# Substitutions in a minibinder directed at bacterial ribosomal protein bS6

The target was the bacterial small ribosomal subunit protein bS6.

Target sequence: MPKLKNKKTIKKVAKVEAQPIELRGYDAVVIVSSKVKSEKRLEVIEGIKKVIEKLGGKLNKTDEMGLRDLAYTIAGEQSGWYAGLEVVLNPLTCAKFEESLKQNKNILRHLLIKK

Starting binder sequence: GEEEEPEALIEEFRALLERRERQATSPEEKAIIRRFIASARSIYRPGMTTEELRREIQEYFEEVEELLEELEQ

The two are predicted to dock like this:
Amino acid sequence: MPKLKNKKTIKKVAKVEAQPIELRGYDAVVIVSSKVKSEKRLEVIEGIKKVIEKLGGKLNKTDEMGLRDLAYTIAGEQSGWYAGLEVVLNPLTCAKFEESLKQNKNILRHLLIKK
Amino acid sequence: GEEEEPEALIEEFRALLERRERQATSPEEKAIIRRFIASARSIYRPGMTTEELRREIQEYFEEVEELLEELEQ
Repeated sequence: MPKLKNKKTIKKVAKVEAQPIELRGYDAVVIVSSKVKSEKRLEVIEGIKKVIEKLGGKLNKTDEMGLRDLAYTIAGEQSGWYAGLEVVLNPLTCAKFEESLKQNKNILRHLLIKK
Repeated sequence: GEEEEPEALIEEFRALLERRERQATSPEEKAIIRRFIASARSIYRPGMTTEELRREIQEYFEEVEELLEELEQ
């Protein structure tokens, strides 16, 4: 019954909250659903930017890569709008960022790579 | 989410490399990146899990960046 094996109340808690101070750069590609009209595509990117900022990061650059055919049909779509992103994030929040992209119905797929 | 298809991951990665090629300012850098784009599909081998493939993609990208840094010296 000793809760000391969990170590939740000791210096470990204080040390565990010490996240990396430095943010890290990432390159990303996101594929926006072709059902999103061309004038609304940057609103999807703005939503991504807000998620990044909520996680304490920064979206440094967006490169519009245009509509491209998909290698495989995704959700009945044969093409998607590709965007390249330069992102700065705390590595510990990277999984939360990727989960937010998976939950975004306007994003078909993404790839995130450490620089 | 549905199963990640290896071909989809590879094509997303190739798109990322194409973006990197457009950002490169010298013909030598572009030529290096084009070679990596051309062989990127060979990263996937039958039997790889998606997690293994993601790790191999990361390593491949690090090699690209390493070569580009050496070229700039």

Every structure and binding outcome described here was computed rather than measured.

## E12L and S42G

In the binder's first helix, Glu12 lay against target Ile31, Arg109 and Leu111 and formed a salt bridge with Arg109. Ser42, in the second helix, made no lasting target contact. With E12L and S42G in place, the binder was predicted to outbind the starting design, and this candidate became the parent sequence.

Leu12 gave up the salt bridge but extended its contacts to target Val29, Tyr82 and His110, while Gly42 remained off the interface. Leucine probably suited this largely nonpolar strand surface better than a carboxylate, although the substitutions were not tested separately.

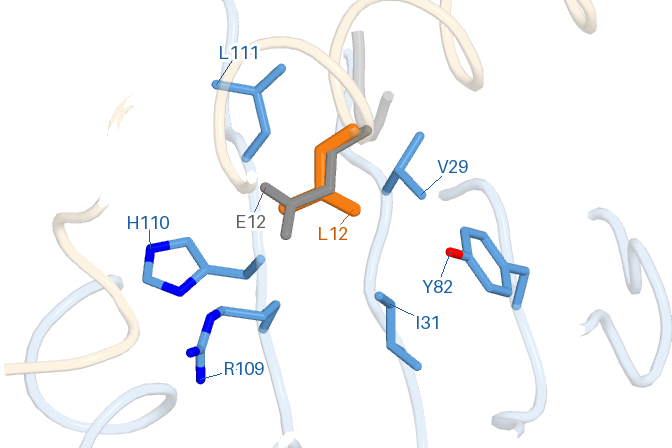
E12L beside Val29, Ile31, Tyr82 and Leu111, with the old side chain gray, the new one orange and target residues blue. Each close-up shows one of several predicted models, with close polar atoms joined by dashes; the discussion ignores those that don't recur across predictions.

## E3R, E7F and L16M

In the first helix, binder Glu3 touched target Arg109, Glu7 touched Tyr72, and Leu16 met Asp27, Val29 and Ile113. The variant carrying E3R, E7F and L16M kept roughly the predicted affinity of the parent sequence, which was retained.

Arg3 had no steady partner, Phe7 stayed on target Tyr72, and Met16 additionally reached Ala28 and Leu111. Methionine's broader reach brought no evident net benefit.

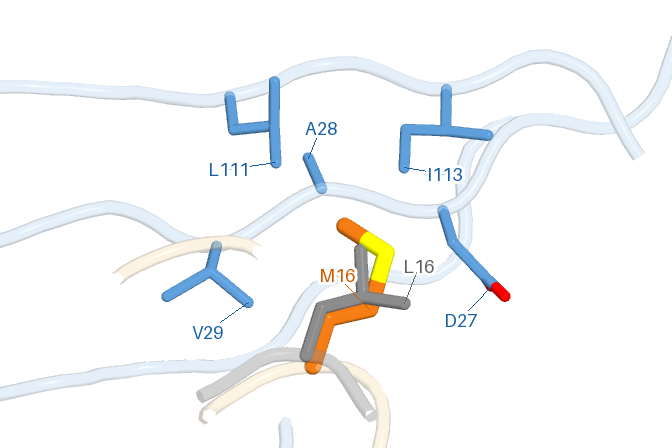
L16M with target Asp27, Ala28, Val29, Leu111 and Ile113.

## E7Y

Binder Glu7 rested against Tyr72 in a target loop. E7Y left the modelled hold on the target about as it was, and was not adopted.

Tyr7 met the same residue, and binder Glu5 gained a salt bridge with target Arg109. An aromatic ring at position 7 apparently offered little advantage over glutamate.

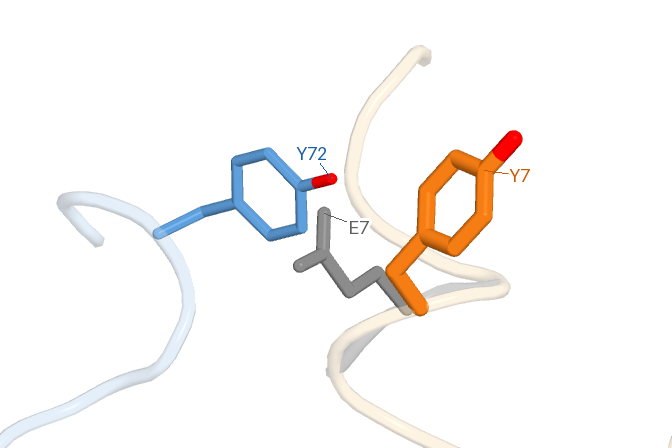
E7Y near target Tyr72, with the old binder laid onto the new pose.

## E3Q

Glu3, near the binder's amino terminus, contacted target Arg109. After E3Q, the binder was expected to show approximate parity in affinity with the parent sequence, which stayed in place.

Gln3 made no persistent contact, suggesting that the glutamate's charge and packing had contributed little.

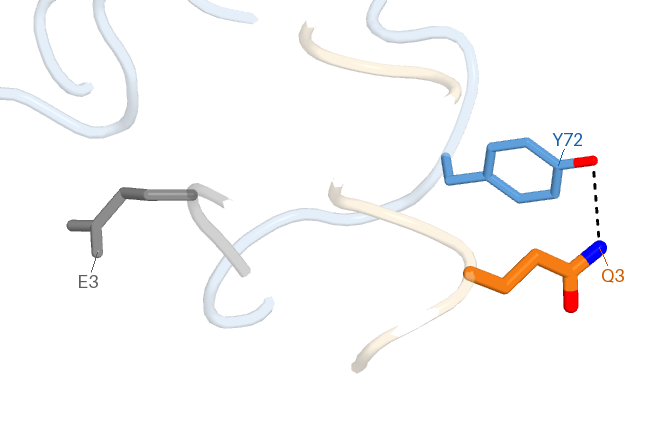
E3Q and target Tyr72, with the old binder superposed on the new pose.

## A8I

Ala8, in the binder's first helix, touched target Tyr72. Here A8I raised predicted binding, and it was carried forward.

Ile8 kept that contact and also reached target Ile74 and Arg109. The larger, branched side chain probably filled space between the loop and the strand that a methyl group had left open.

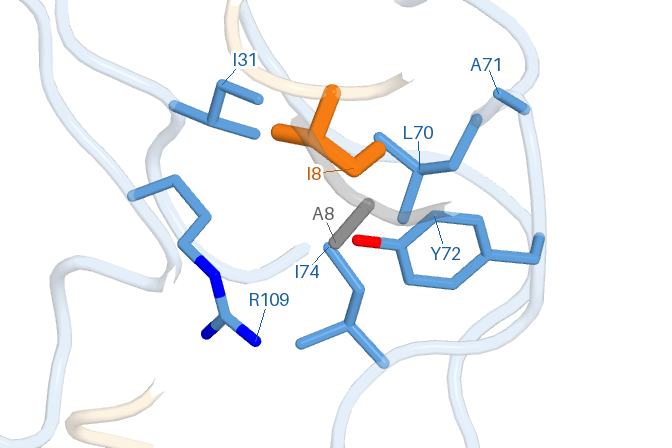
A8I among target residues including Ala71, Tyr72, Ile74 and Arg109.

## E63K

Glu63, in the binder's third helix, had no stable target contact. With E63K in place, the binder appeared in the prediction to match the parent sequence, and the substitution was set aside.

Lys63 also lacked a partner, which plausibly explained why charge reversal mattered little. Binder Phe13 lost contact with target Ile113 at no apparent cost.

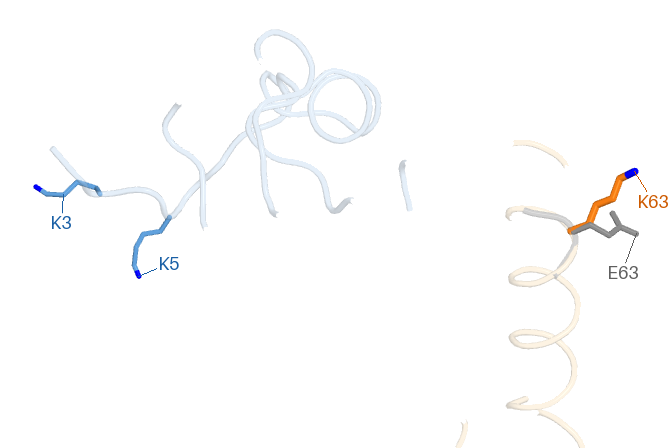
E63K with target Lys3 and Lys5.

## E3D, F61L and L67Q

Binder Phe61, in the third helix, lay on target Ile113, whereas Glu3 and Leu67 had no steady target contacts in this parent sequence. The E3D, F61L and L67Q variant lost much of its predicted affinity and was discarded.

Leu61 still touched target Ile113, and Asp3 and Gln67 remained unengaged. Binder Phe13 left Ile113, while Arg20 gained a salt bridge with target Asp27. These contacts did not explain so large a loss. Removing the aromatic ring, or disturbing the binder's own packing with a polar Gln67, may have contributed.

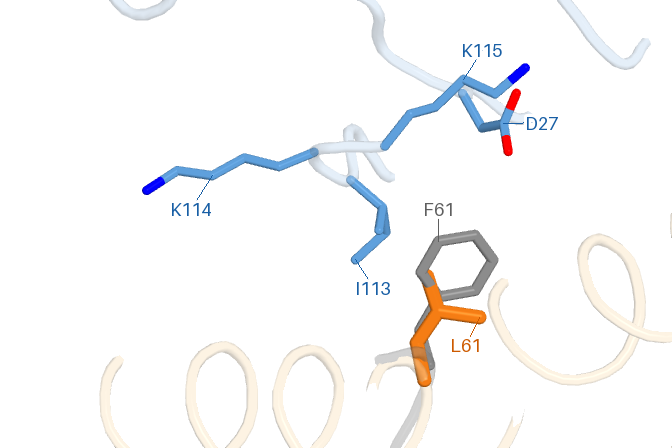
F61L beside target Asp27, Ile113, Lys114 and Lys115.

## G1N, L12A and E69A

Binder Leu12 covered target Val29, Ile31, Tyr82, Arg109, His110 and Leu111. Terminal Gly1 and third-helix Glu69 lay outside the interface. G1N, L12A and E69A left the computed hold far looser, and the parent sequence was kept.

Ala12 reached only target Val29 and Leu111, and the other substituted residues remained without partners. Lost nonpolar packing was the likeliest cause, and new contacts from binder Arg19 to target Met65 and binder Arg54 to target Glu98 did not offset it.

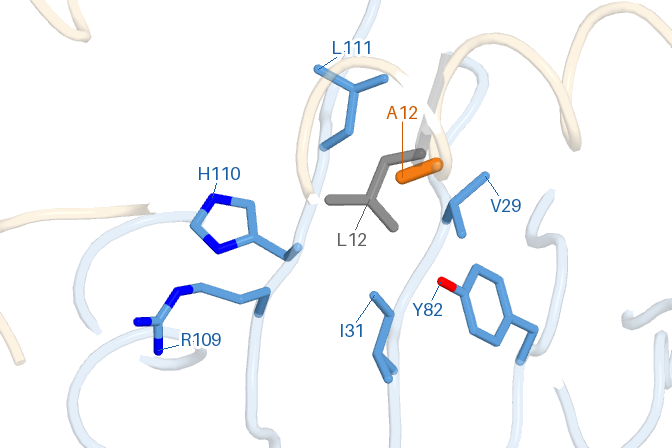
L12A against target Val29, Ile31, Tyr82, Arg109, His110 and Leu111.

## L16M and E65L

Binder Leu16 contacted target Asp27, Val29 and Ile113, while third-helix Glu65 had no regular partner. After L16M and E65L, predicted affinity was about level with the parent sequence, so neither was retained.

Met16 again added target Ala28 and Leu111, and Leu65 met Lys115. Binder Arg20 paired with target Asp27, but binder Arg19 and Arg20 approached the like charges of target Lys61 and Lys115, respectively. Binder Gln23 also lost its hydrogen bond to target Glu86. Gains and losses may have cancelled.

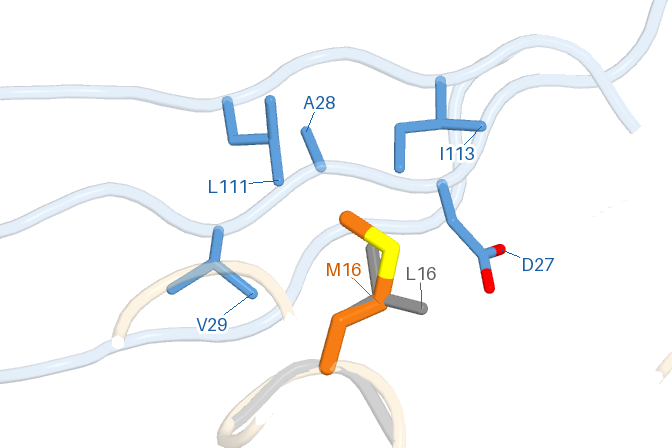
L16M surrounded by target Asp27, Ala28, Val29, Leu111 and Ile113.

## E7F, I57L and E62D

Binder Glu7 lay against target Tyr72. In the third helix, Ile57 grazed target Ile113 and Glu62 made no sustained contact. Here E7F, I57L and E62D increased predicted binding, and all three entered the parent sequence.

Leu57 settled against target Leu111, whereas Phe7 only brushed Ala71 and Asp62 only brushed Lys114. The new leucine contact offered a plausible explanation, particularly as earlier aromatic substitutions at position 7 had brought no gain, but no candidate isolated it.

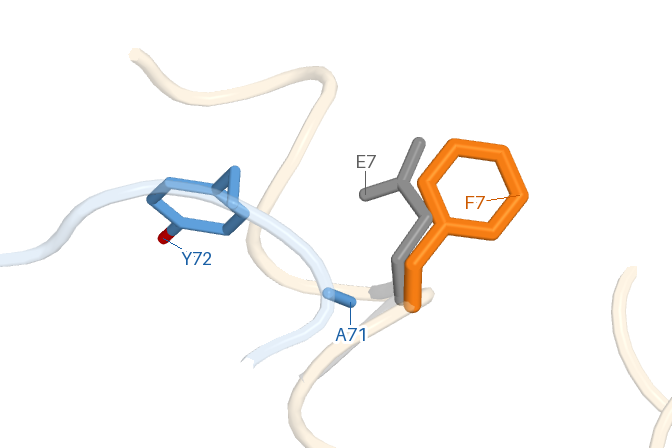
E7F near target Ala71 and Tyr72.

## E4V, I8Y and L12N

Along the first helix, binder Glu4 touched target Tyr72, Ile8 met Ala71, Tyr72, Ile74 and Arg109, and Leu12 occupied the strand surface around Val29 and Ile31. With E4V, I8Y and L12N in place, the binder was predicted to underperform the parent sequence by a wide margin, and the candidate was dropped.

No reliable binding arrangement emerged, so new contacts could not be assigned. A polar asparagine on the nonpolar surface and a bulky tyrosine beside the loop were both possible causes.

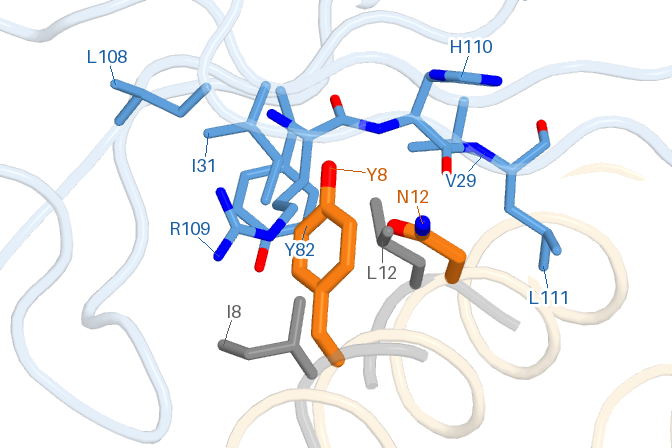
L12N and I8Y laid onto the earlier design's pose, with target Val29, Ile31, Tyr82, Arg109 and Leu111.

## I8L, L12Y and R22K

Binder Ile8 bridged the target's Tyr72 loop and Arg109, Leu12 covered the adjoining strands, and first-helix Arg22 sat near the like-charged target Arg68. The I8L, L12Y and R22K variant suffered a large loss of predicted affinity and was not pursued.

Leu8 retained only target Ala71 and Tyr72, while Tyr12 lost Val29, Tyr82 and His110. Lys22 had no steady contact, and binder Leu57 left target Leu111. Shape therefore seemed to matter as well as hydrophobicity, though the individual effects were unresolved.

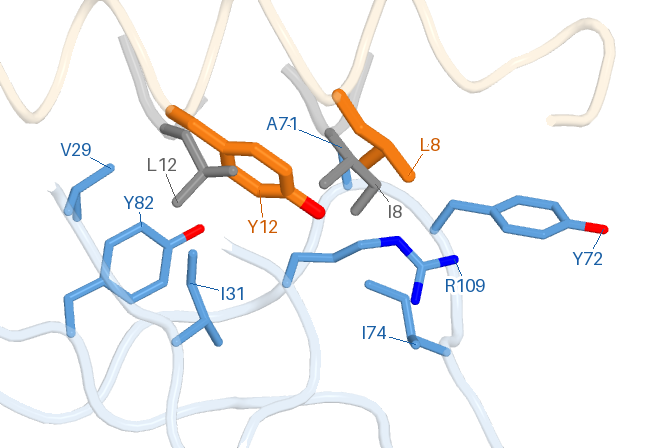
L12Y and I8L with target Val29, Ile31, Tyr72, Ile74, Tyr82 and Arg109.

## L16M and R19I

Binder Leu16 rested on target Asp27, Val29 and Ile113. One helical turn along, Arg19 formed salt bridges with target Asp27 and Asp63 and touched Gly84 and Glu86. L16M and R19I left the predicted hold essentially unchanged, and the parent sequence stood.

Met16 made its earlier contacts, and Ile19 lay against target Asp63 and Met65. The salt bridges thus appeared dispensable in this combination, perhaps because nonpolar packing replaced them.

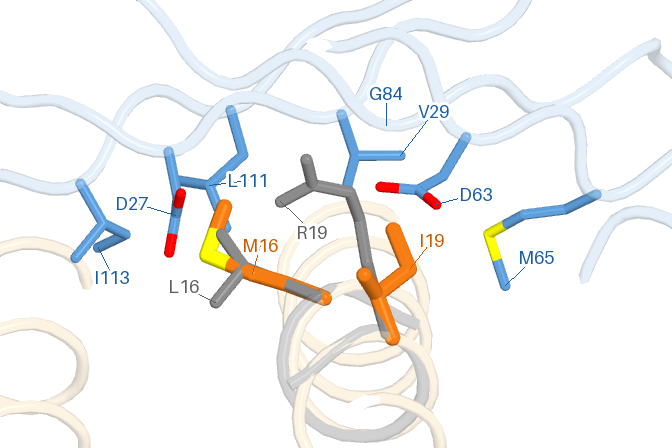
R19I and L16M with target Asp27, Val29, Asp63, Met65 and Ile113.

## E11K and L12I

In the first helix, binder Glu11 skimmed target Ala71, next to Leu12 on the strand surface. After E11K and L12I, the binder was expected to lose affinity relative to the parent sequence, and neither was kept.

Lys11 met target Asp69, Leu70 and Ala71, but Ile12 lost Tyr82, Arg109 and His110. Binder Ile8 shifted away from target Arg109 and gained Ile31 and Leu70. Isoleucine, branching closer to the backbone, probably could not reproduce leucine's reach, although Lys11 may have shared responsibility.

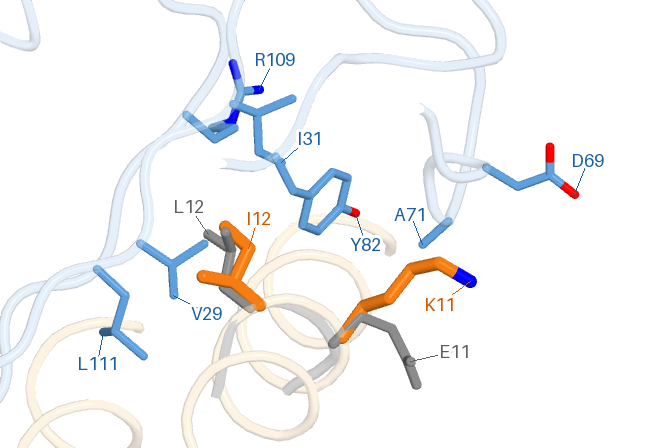
L12I and E11K with target Val29, Ile31, Asp69, Ala71 and Leu111.

## I8A, L12A and F13A

Binder Ile8 and Leu12 spanned the target's loop and strands, and neighboring Phe13 lay on target Leu111 and Ile113. Here I8A, L12A and F13A sharply lowered predicted binding, and the parent sequence was retained.

Ala8 touched only target Arg109, Ala12 kept Val29 and Leu111, and Ala13 scarcely reached Leu111. The truncations presumably hollowed out the nonpolar center of the interface, which new contacts from binder Leu9, Arg19 and Arg20 could not repair.

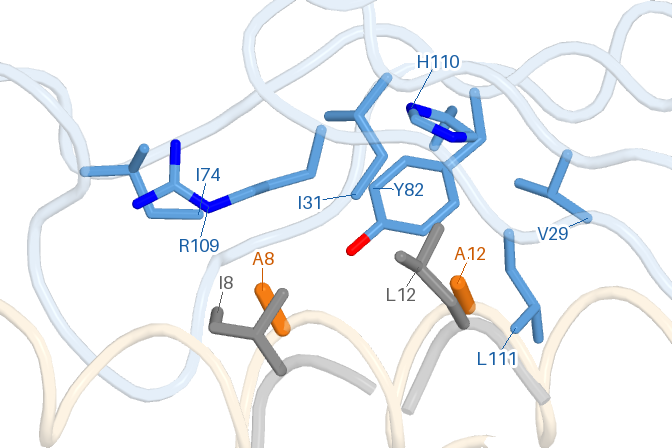
L12A and I8A with target Val29, Ile31, Ile74, Tyr82, Arg109 and Leu111.

## R19E

Binder Arg19 paired with target Asp27 and Asp63 and lay against Glu86. With R19E in place, the binder was predicted to underperform the parent sequence, and the substitution was not adopted.

Glu19 touched target Met65 but brought its negative charge close to Asp63, while binder Gln23 gained a hydrogen bond to that aspartate. Because uncharged isoleucine had been tolerated alongside L16M, repulsion seemed a better explanation than lost salt bridges alone.

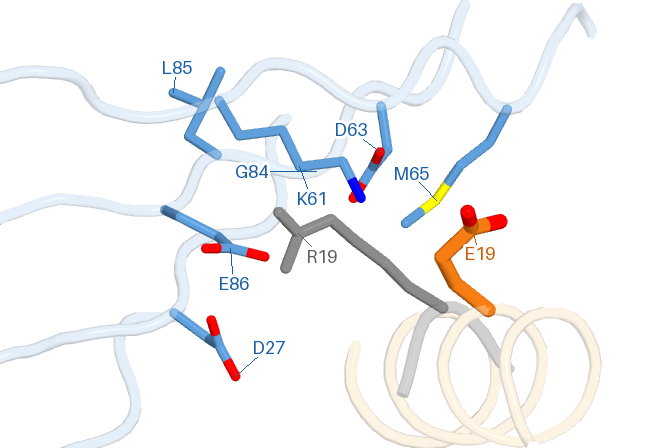
R19E facing target Asp27, Asp63, Met65 and Glu86.

## The final design and the preferences of bS6

The best design carried E7F, A8I, E12L, S42G, I57L and E62D. It was predicted to bind far better than the starting design, with a confidently modelled interface.

Final binder sequence: GEEEEPFILIELFRALLERRERQATSPEEKAIIRRFIASARGIYRPGMTTEELRRELQEYFDEVEELLEELEQ

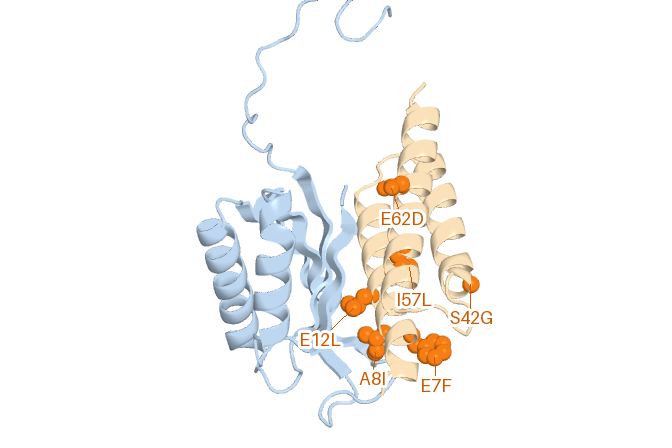
The final complex, with the target pale blue, the binder pale orange and side chains that differ from the start as orange spheres.

The predictions favored a closely fitted nonpolar face on the binder's first helix: leucine at position 12 over target Val29, Ile31, Tyr82 and Leu111, and isoleucine at position 8 between the Tyr72 loop and Arg109. Binder Phe13, Leu16, Leu57 and Phe61 extended this packing across target Leu111 and Ile113, although their separate contributions were not established. At the margins, binder Glu5 and Glu18 paired with target Arg109 and Arg68, and Gln58 hydrogen-bonded to the Lys114 backbone.

Binder positions 3, 7 and 63 appeared permissive, position 16 accommodated methionine, and position 19 accepted arginine or, alongside Met16, isoleucine. The predictions argued against a negative charge at position 19, beside the target's acidic residues, and against smaller, polar, aromatic or differently branched replacements for Leu12, each of which was tested only in combination.